# Substitutions in a nanobody against a GIY-YIG protein

The target is a GIY-YIG domain-containing protein from Sediminibacterium sp. KACHI17.

Target sequence: MAYYVYIIQSLSDNSFYKGFTESPLQRLAQHNNKESNFTSKKTPWKLVYVEELVSEKEALIREKNLKKAMVERIESLIMHPKNIINHFQ

Starting nanobody, numbered sequentially along the chain: QVKLQESGGGLVQPGGSLRLSCASSVPVSSLKGMGWYRQAPGKQRELVAGISLRGYIFYADSVKGRFTISRDDAKNTVFLQMNSLTTEDTAVYYCNARAIESLVLRDYWGQGTQVTVSS

A model of the two together, with the target as the first chain:
């Protein structure tokens, strides 16, 4: 079973939100359908980063680290080869 | 529909320099970022350098200090200045752009330009 950390960016204020999921495109749709209280006020969201992890434990650790990352780091991750977002169409 | 056209490749001696260009069919300011990848025969395509929309720049360790990426918004073009070339830099170099399509970040690729470093 594949686990993913992801980053979405708000079209309304350009802020970032970081999470993990087993289904990045489904999770993006849930955010944009206001199915999460935390993100519902800043829809719509665009998906900008997906990274695969070998386990749920590794995904949780990675998510926590991404939540601490500064904007400069997030911008570099978006362009980084570990961003496998092109696998999700 | 971002279309990318690379130029500037060619044959060069070790220690030499080349400057690659990549023209974009859309304003580069409308892209989340652009970069250069390369692929040598029998190897996977690898990142060489990238520049984000906000101007953050990153390089592969193998090219740091030798290659410089830059962007000219007026010409809708990104450049890769390659100095102190070695035979290990021989590859097809691909321009890459990333843009949002249907709320998801997507990759766009050029056709590639050959760089050959040979004595």
């Amino acid at each position: 079973m594949a686990y993913y950390v992801y980053i979405i960016q708000s079209l309304s204020d350009n802020s970032f939100y970081k999470g993990f999921t087993e289904s990045p495109l489904q999770r993006l749709a849930q955010h944009n359908n206001k199915e999460s209280n935390f993100t519902s006020k800043k829809t719509p969201w665009k998906l900008v980063y997906v990274e695969e992890l070998v386990s749920e434990k590794e995904a949780l650790i990675r998510e926590k680290n991404l939540k601490k990352a500064m904007v400069e780091r997030i911008e570099s991750l978006i362009m980084h080869p570990k961003n496998i977002i092109n696998h999700f169409q | 529909q971002v279309k990318l056209q690379e130029s500037g490749g060619g044959l060069v001696q070790p220690g030499g320099s080349l400057r690659l260009s990549c023209a974009s069919s859309v304003p580069v300011s409308s892209l989340k970022g652009m970069g250069w990848y390369r692929q040598a025969p029998g190897k996977q395509r690898e990142l060489v350098a990238g520049i984000s929309l906000r101007g953050y720049i990153f390089y592969a360790d193998s090219v740091k200090g030798r290659f410089t990426i830059s962007r000219d918004d007026a010409k809708n073009t990104v450049f890769l200045q390659m100095n102190s070339l070695t035979t290990e830099d021989t590859a097809v170099y691909y321009c890459n752009a990333r843009a949002i399509e249907s709320l998801v970040l997507r990759d766009y690729w050029g056709q590639g330009t050959q760089v050959t470093v040979s004595s």

All structures and binding changes here are computed predictions, and none has been checked by measurement.

## The CDR3 loop and its neighbors

Q: In what direction, if any, would L103I with V104P, both in CDR3, move binding?

A: Sharply downward, by prediction. In the template, here the starting design, Leu103 shares a backbone hydrogen bond with target Leu47, and Val104 rests against target Leu47 and Ile85. The variant cannot be placed reliably. Proline restricts the backbone and isoleucine branches close to it, so either might disturb this pairing.

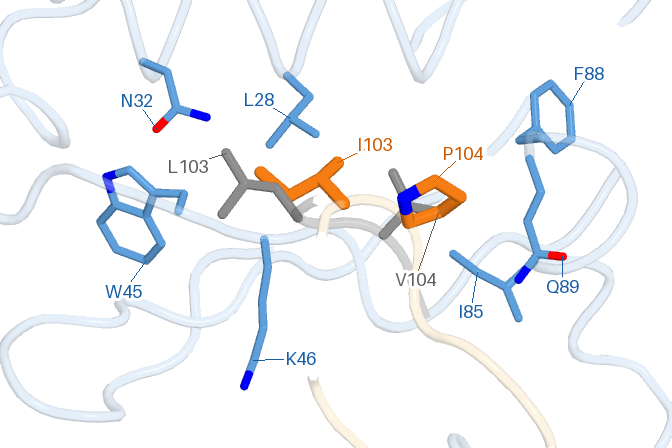
L103I and V104P near target Lys46 and Ile85, with old side chains gray, new ones orange and target residues blue. Dashes in these pictures mark polar contacts in a single prediction; some don't hold up in repeat predictions, and the text doesn't count them.

Q: Suppose someone swaps in M34W in CDR1 and L103W. Is that an upgrade?

A: No, a large predicted downgrade. Met34 only grazes target Met79, while Leu103 lies against target Lys46. No dependable binding arrangement emerges, perhaps because one or both tryptophans are too bulky.

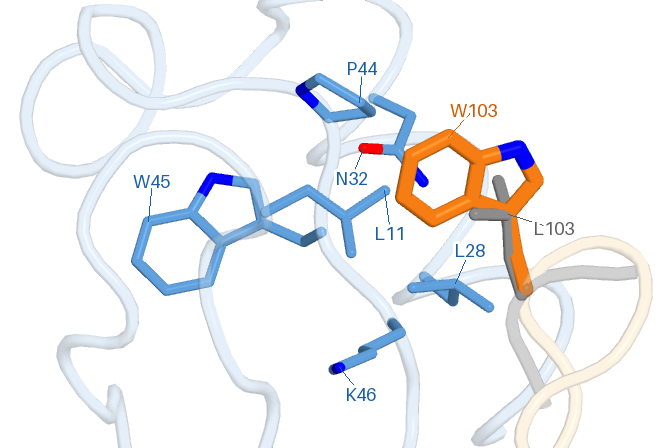
L103W laid onto the template's pose, near target Leu11, Trp45 and Lys46.

Q: Is D107Y, in CDR3, likely to hurt the interaction?

A: No, it is predicted to help, and the variant becomes the template. Asp107 hydrogen-bonds to target Asn86, whereas Tyr107 lies against both Asn86 and Ile85. Covering that hydrophobic isoleucine with a ring seems worth more than the polar bond.

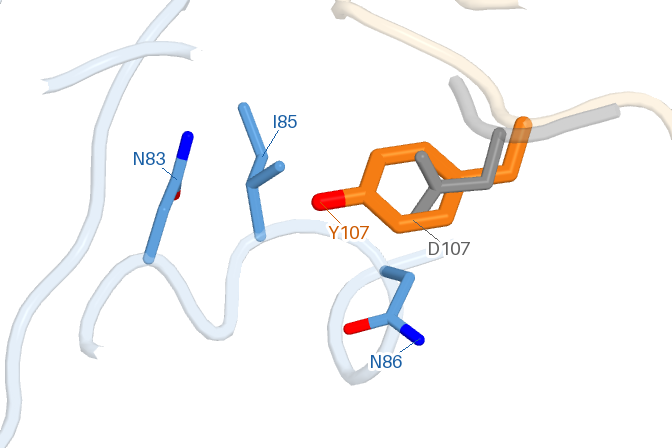
D107Y beside target Asn83, Ile85 and Asn86.

Q: Is the variant with Y56M in CDR2 and V104G predicted to bind better?

A: No, far worse. Tyr56 covers target Glu72, Glu75 and Ser76, and Val104 covers target Leu47 and Ile85. Losing a ring and a hydrophobic side chain together leaves the pose uncertain, and their effects cannot be separated.

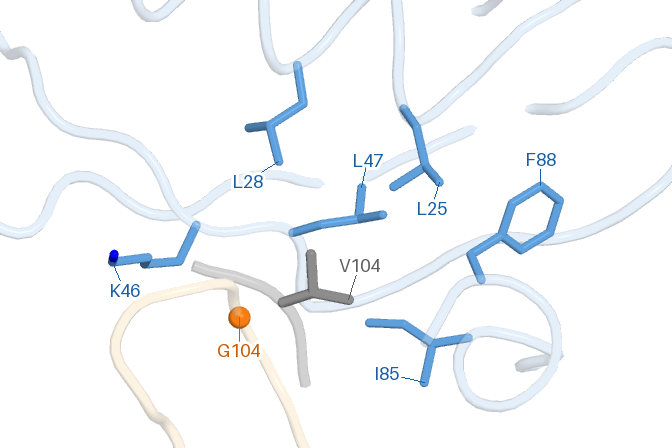
V104G near target Leu47, Ile85 and Phe88.

Q: How is binding affected by I100F and L105Y in CDR3?

A: Very negatively, in the model. Ile100 leans on target Lys46. Leu105 pairs its backbone with target Leu47 and nestles against Val48 and Ile85. The variant finds no convincing fit, possibly because a ring crowds that hydrophobic site.

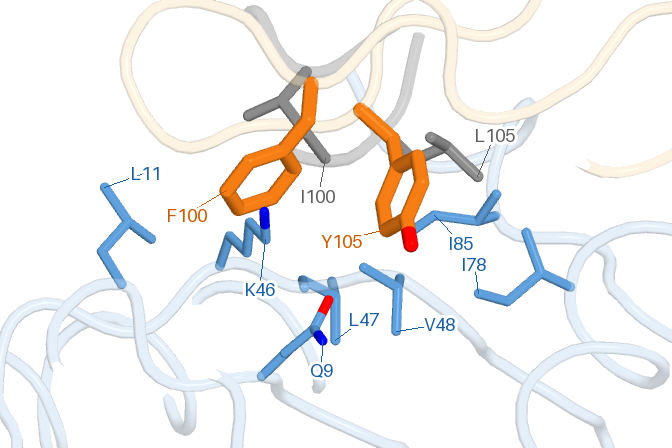
L105Y and I100F laid onto the template's pose, near target Lys46, Val48 and Ile85.

## Around target Lys46 and Glu75

Q: Which way would R98K and I100V, both in CDR3, move binding?

A: It is predicted to stay about level, so the template stands. Lys98 keeps arginine's contact with target Met79 but loses its hydrogen bond to the Ile78 backbone. Val100 still reaches target Lys46, and binder Ser52 gains contact with Met79. The lost bond appears dispensable.

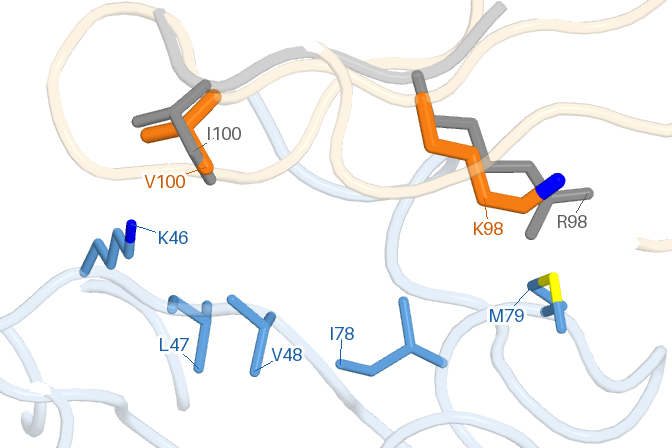
R98K and I100V near target Lys46, Ile78 and Met79.

Q: Would K32R in CDR1, together with R98K, be an upgrade?

A: Yes, a large predicted upgrade, and both substitutions enter the template. Like lysine, Arg32 hydrogen-bonds to target Gln9 and sits near the similarly charged Lys46, but it adds a salt bridge to Glu75. Lys98 behaves as in the previous step, and binder Phe58 gains contact with target Ser76. Arginine's longer reach is the likely explanation, though K32R is not tested alone.

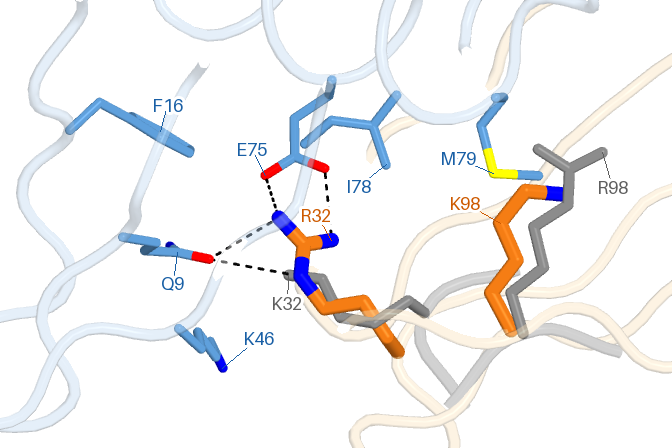
K32R and R98K near target Gln9, Lys46, Glu75 and Met79.

Q: Are M34Y and L105I likely to hurt the interaction?

A: Yes, they are predicted to hurt it badly. Met34 hardly meets the target, but Leu105 supplies backbone pairing and hydrophobic contact with target Val48 and Ile85. The model cannot settle on a placement. Leucine's exact shape may matter, although Tyr34 could also be responsible.

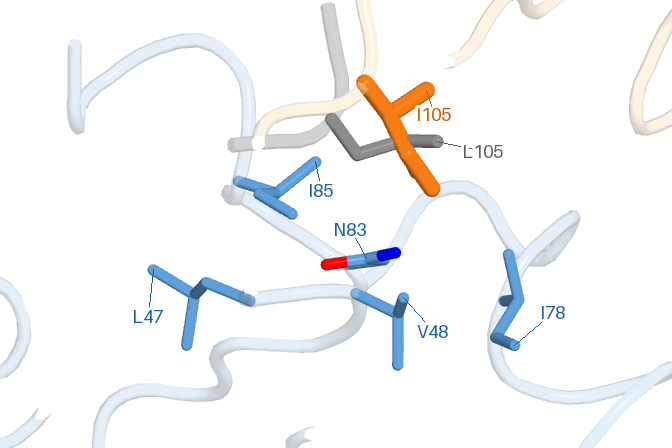
L105I near target Leu47, Val48 and Ile85.

Q: Is the R32Q and Y56T variant predicted to be the better binder?

A: No, it is predicted worse. Gln32 hydrogen-bonds to target Lys46 but gives up Gln9 and the Glu75 salt bridge. Thr56 loses tyrosine's contact with target Val71, and Tyr107 loses a bond to the target's Ile78 backbone. New hydrogen bonds from Thr56 and Ser52 to Glu75 apparently do not compensate.

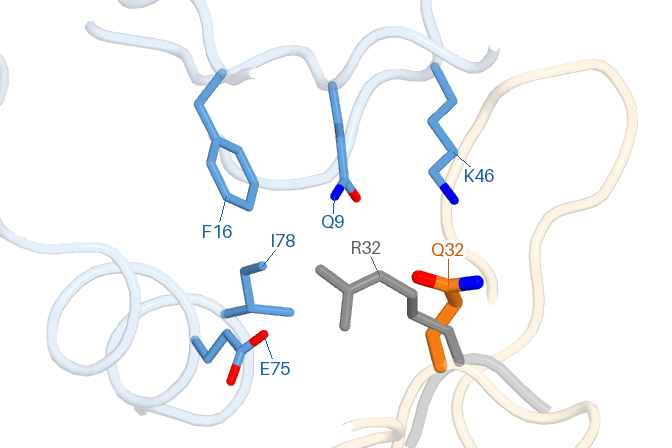
R32Q near target Gln9, Lys46 and Glu75.

Q: What do G35N in CDR1 and L103S do to binding?

A: They are predicted to weaken it greatly. Gly35 has no consistent target contact, while Leu103 touches target Leu11 and Lys46. No trustworthy pose results. Serine may offer too little hydrophobic surface, or asparagine may crowd the nanobody itself.

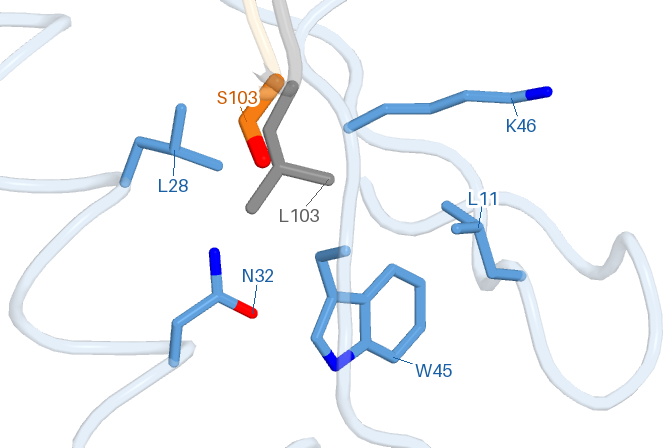
L103S laid onto the template's pose, near target Leu11, Leu28 and Lys46.

Q: In what direction would M34W with I100Y move binding?

A: Hardly at all, by prediction, and the template stays. Trp34, like methionine, just brushes target Met79. Tyr100 keeps target Lys46 and adds Val48, while Leu103 and Leu105 lose contact with target Leu11 and Ile85, respectively. Since rings can fit at 34 and 100, L103W and L105Y become the likelier causes of the earlier drops.

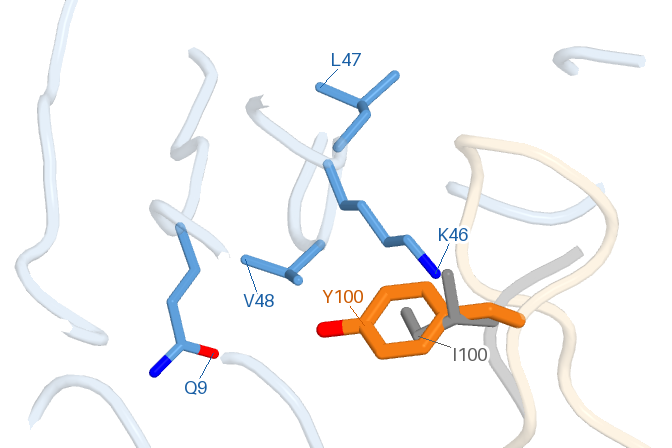
I100Y near target Gln9, Lys46 and Val48.

Q: Suppose someone swaps in R32L and L103M. Is that an upgrade?

A: No, a steep predicted downgrade. Leu32 cannot hydrogen-bond to target Gln9 or form the Glu75 salt bridge, although binder Arg54 picks up a bridge to Glu75. Met103 keeps leucine's contacts and extends to target Pro44 and Trp45. Losing Arg32 plausibly matters, but the extra contacts do not clear methionine of blame.

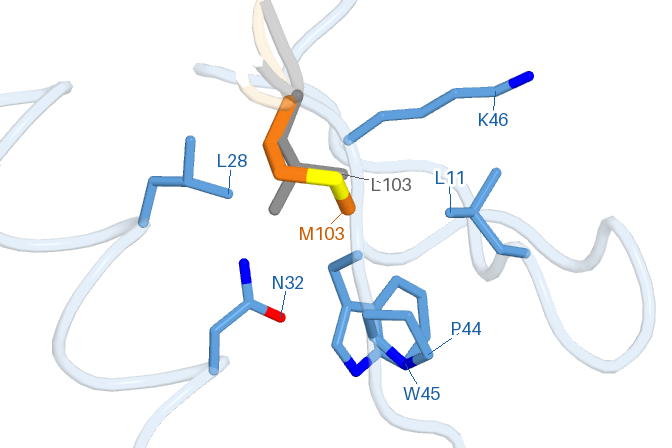
L103M near target Leu11, Pro44, Trp45 and Lys46.

## The Met79 patch and CDR3

Q: Are G33S in CDR1 and F58L in CDR2 likely to hurt the interaction?

A: No, they are expected to help, and both join the template. Ser33 reaches target Met79, where glycine made no steady contact. Leu58 trades phenylalanine's contact with target Ser76 for Met79 and His80. Ser52 also meets Met79, while Lys98 recedes. A snugger fit around this methionine may explain the gain, which belongs to the pair.

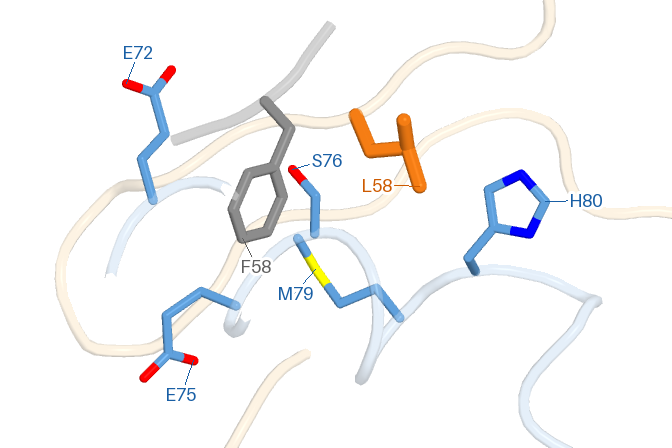
F58L near target Ser76, Met79 and His80.

Q: Is the R106D variant, altered in CDR3, predicted to bind better?

A: No, much worse. Both side chains only skim target Gln89, so direct contacts do not explain the drop. Reversing the charge may act indirectly: Leu58 loses target His80 and Leu103 loses target Leu11, though other contacts form.

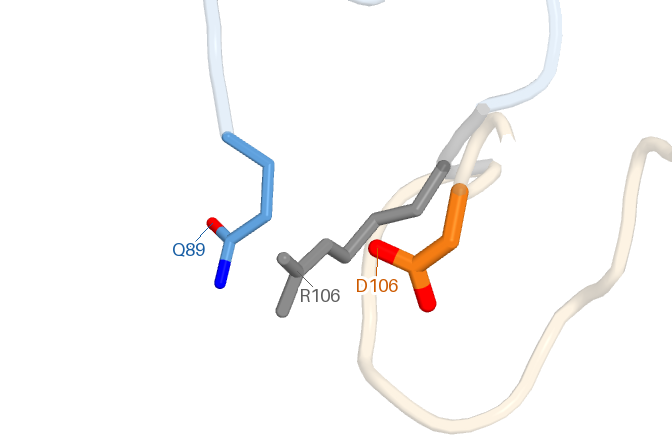
R106D beside target Gln89.

Q: How is binding affected by S52D in CDR2?

A: Very negatively, by prediction. Ser52 sits against target Met79, but the variant binds in a different pose, with Asp52 against target Met70. A negative charge probably suits neither hydrophobic Met79 nor the nearby acidic Glu75.

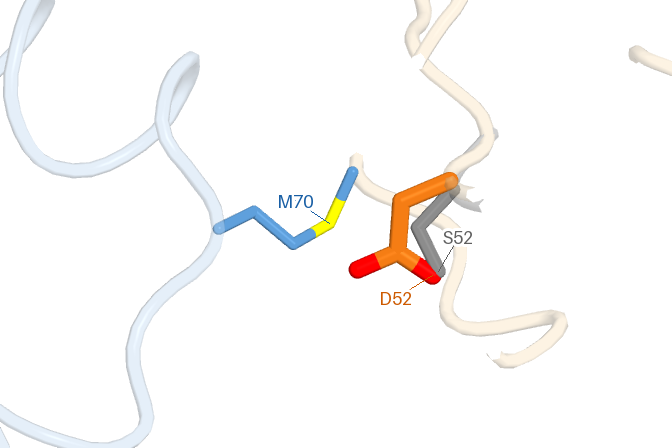
S52D beside target Met70, with the old binder laid onto the new pose.

Q: Which way would S33T with S52H move binding?

A: Far downward, in the model. Both serines touch target Met79, and enlarging them together leaves no credible pose. Space here seems limited, though either substitution could be the cause.

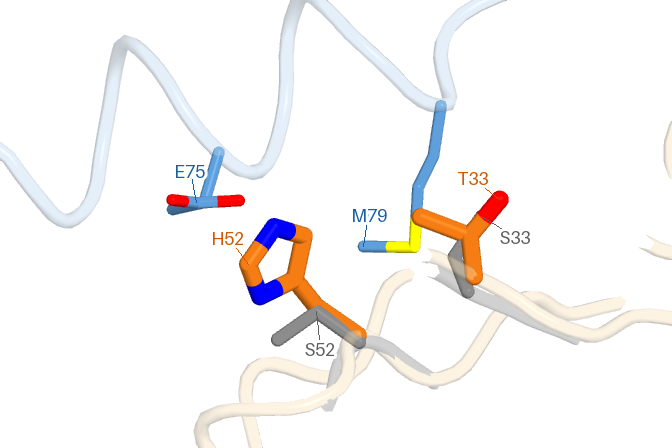
S52H and S33T laid onto the template's pose, near target Glu75 and Met79.

Q: Would L103I on its own be an upgrade?

A: No, a major predicted downgrade. The backbone bond to target Leu47 survives, but the side chain shifts from target Leu11 to Leu28. Ser52, Leu58 and Leu105 lose target Met79, His80 and Ile85, respectively, despite some new contacts elsewhere. Moving the side chain's branch point seems enough to unsettle the interface.

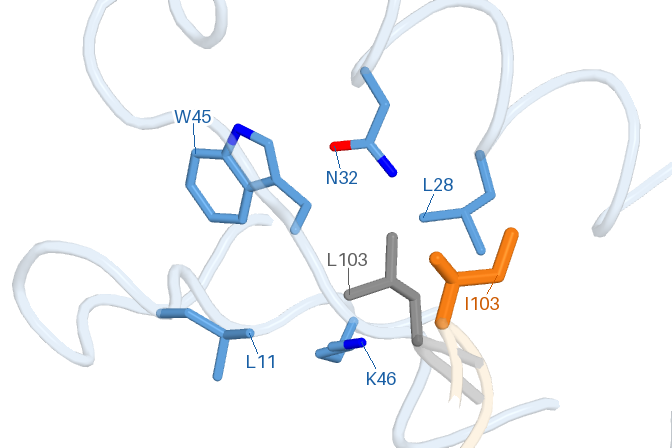
L103I near target Leu11, Leu28 and Lys46.

Q: Is K98M likely to hurt the interaction?

A: Yes, it is predicted to. Lys98 makes only glancing contact with target Ile78 and Met79, while Met98 settles against Met79. Contacts do not explain the loss, but the positive charge shared by lysine and arginine may matter.

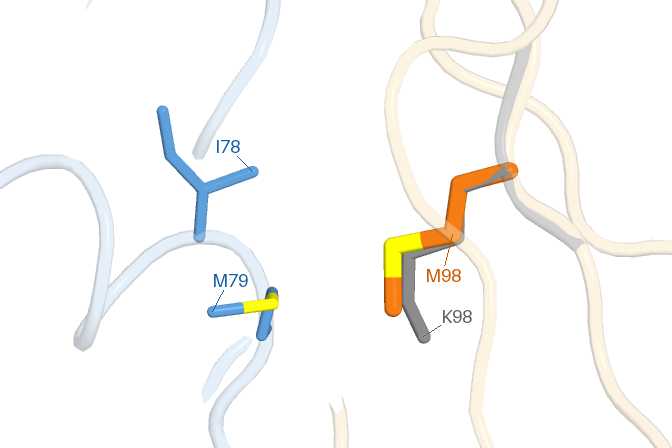
K98M near target Ile78 and Met79.

## What the target wants from a binder

The best design carries K32R, G33S, F58L, R98K and D107Y. It is predicted to bind far better than the start, with a confidently modelled interface.

Final sequence: QVKLQESGGGLVQPGGSLRLSCASSVPVSSLRSMGWYRQAPGKQRELVAGISLRGYILYADSVKGRFTISRDDAKNTVFLQMNSLTTEDTAVYYCNAKAIESLVLRYYWGQGTQVTVSS

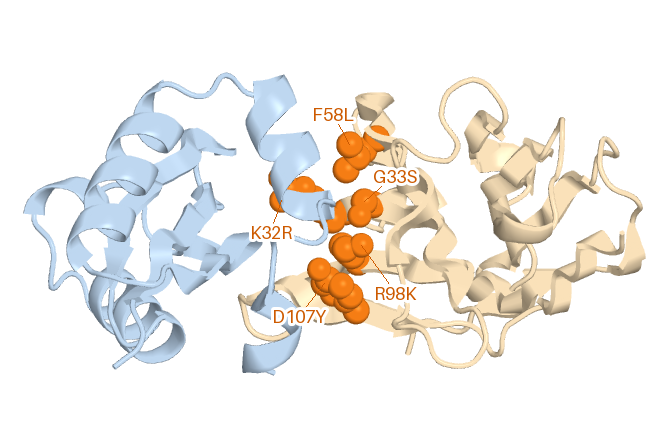
The final complex, with the target pale blue, the binder pale orange and side chains that differ from the start as orange spheres.

The predictions favor a CDR3 that pairs its backbone with target Leu47 through Leu103 and Leu105, with Val104 between them and Tyr107 against target Ile85. Every variant altered at 103, 104 or 105 fares far worse, though only L103I is tested alone.

They also favor arginine at 32 to reach target Gln9 and Glu75, and tyrosine at 56 along the target's Val71 to Glu75 helix. Around target Met79, the preferred set is small serines at 33 and 52 with leucine at 58. Positions 34 and 100 appear more forgiving.

The changes to avoid, on these predictions, are aspartate at 52 or 106, loss of the positive charge at 32 or 98, and reshaping of the hydrophobic CDR3 stretch, even by as little as leucine to isoleucine.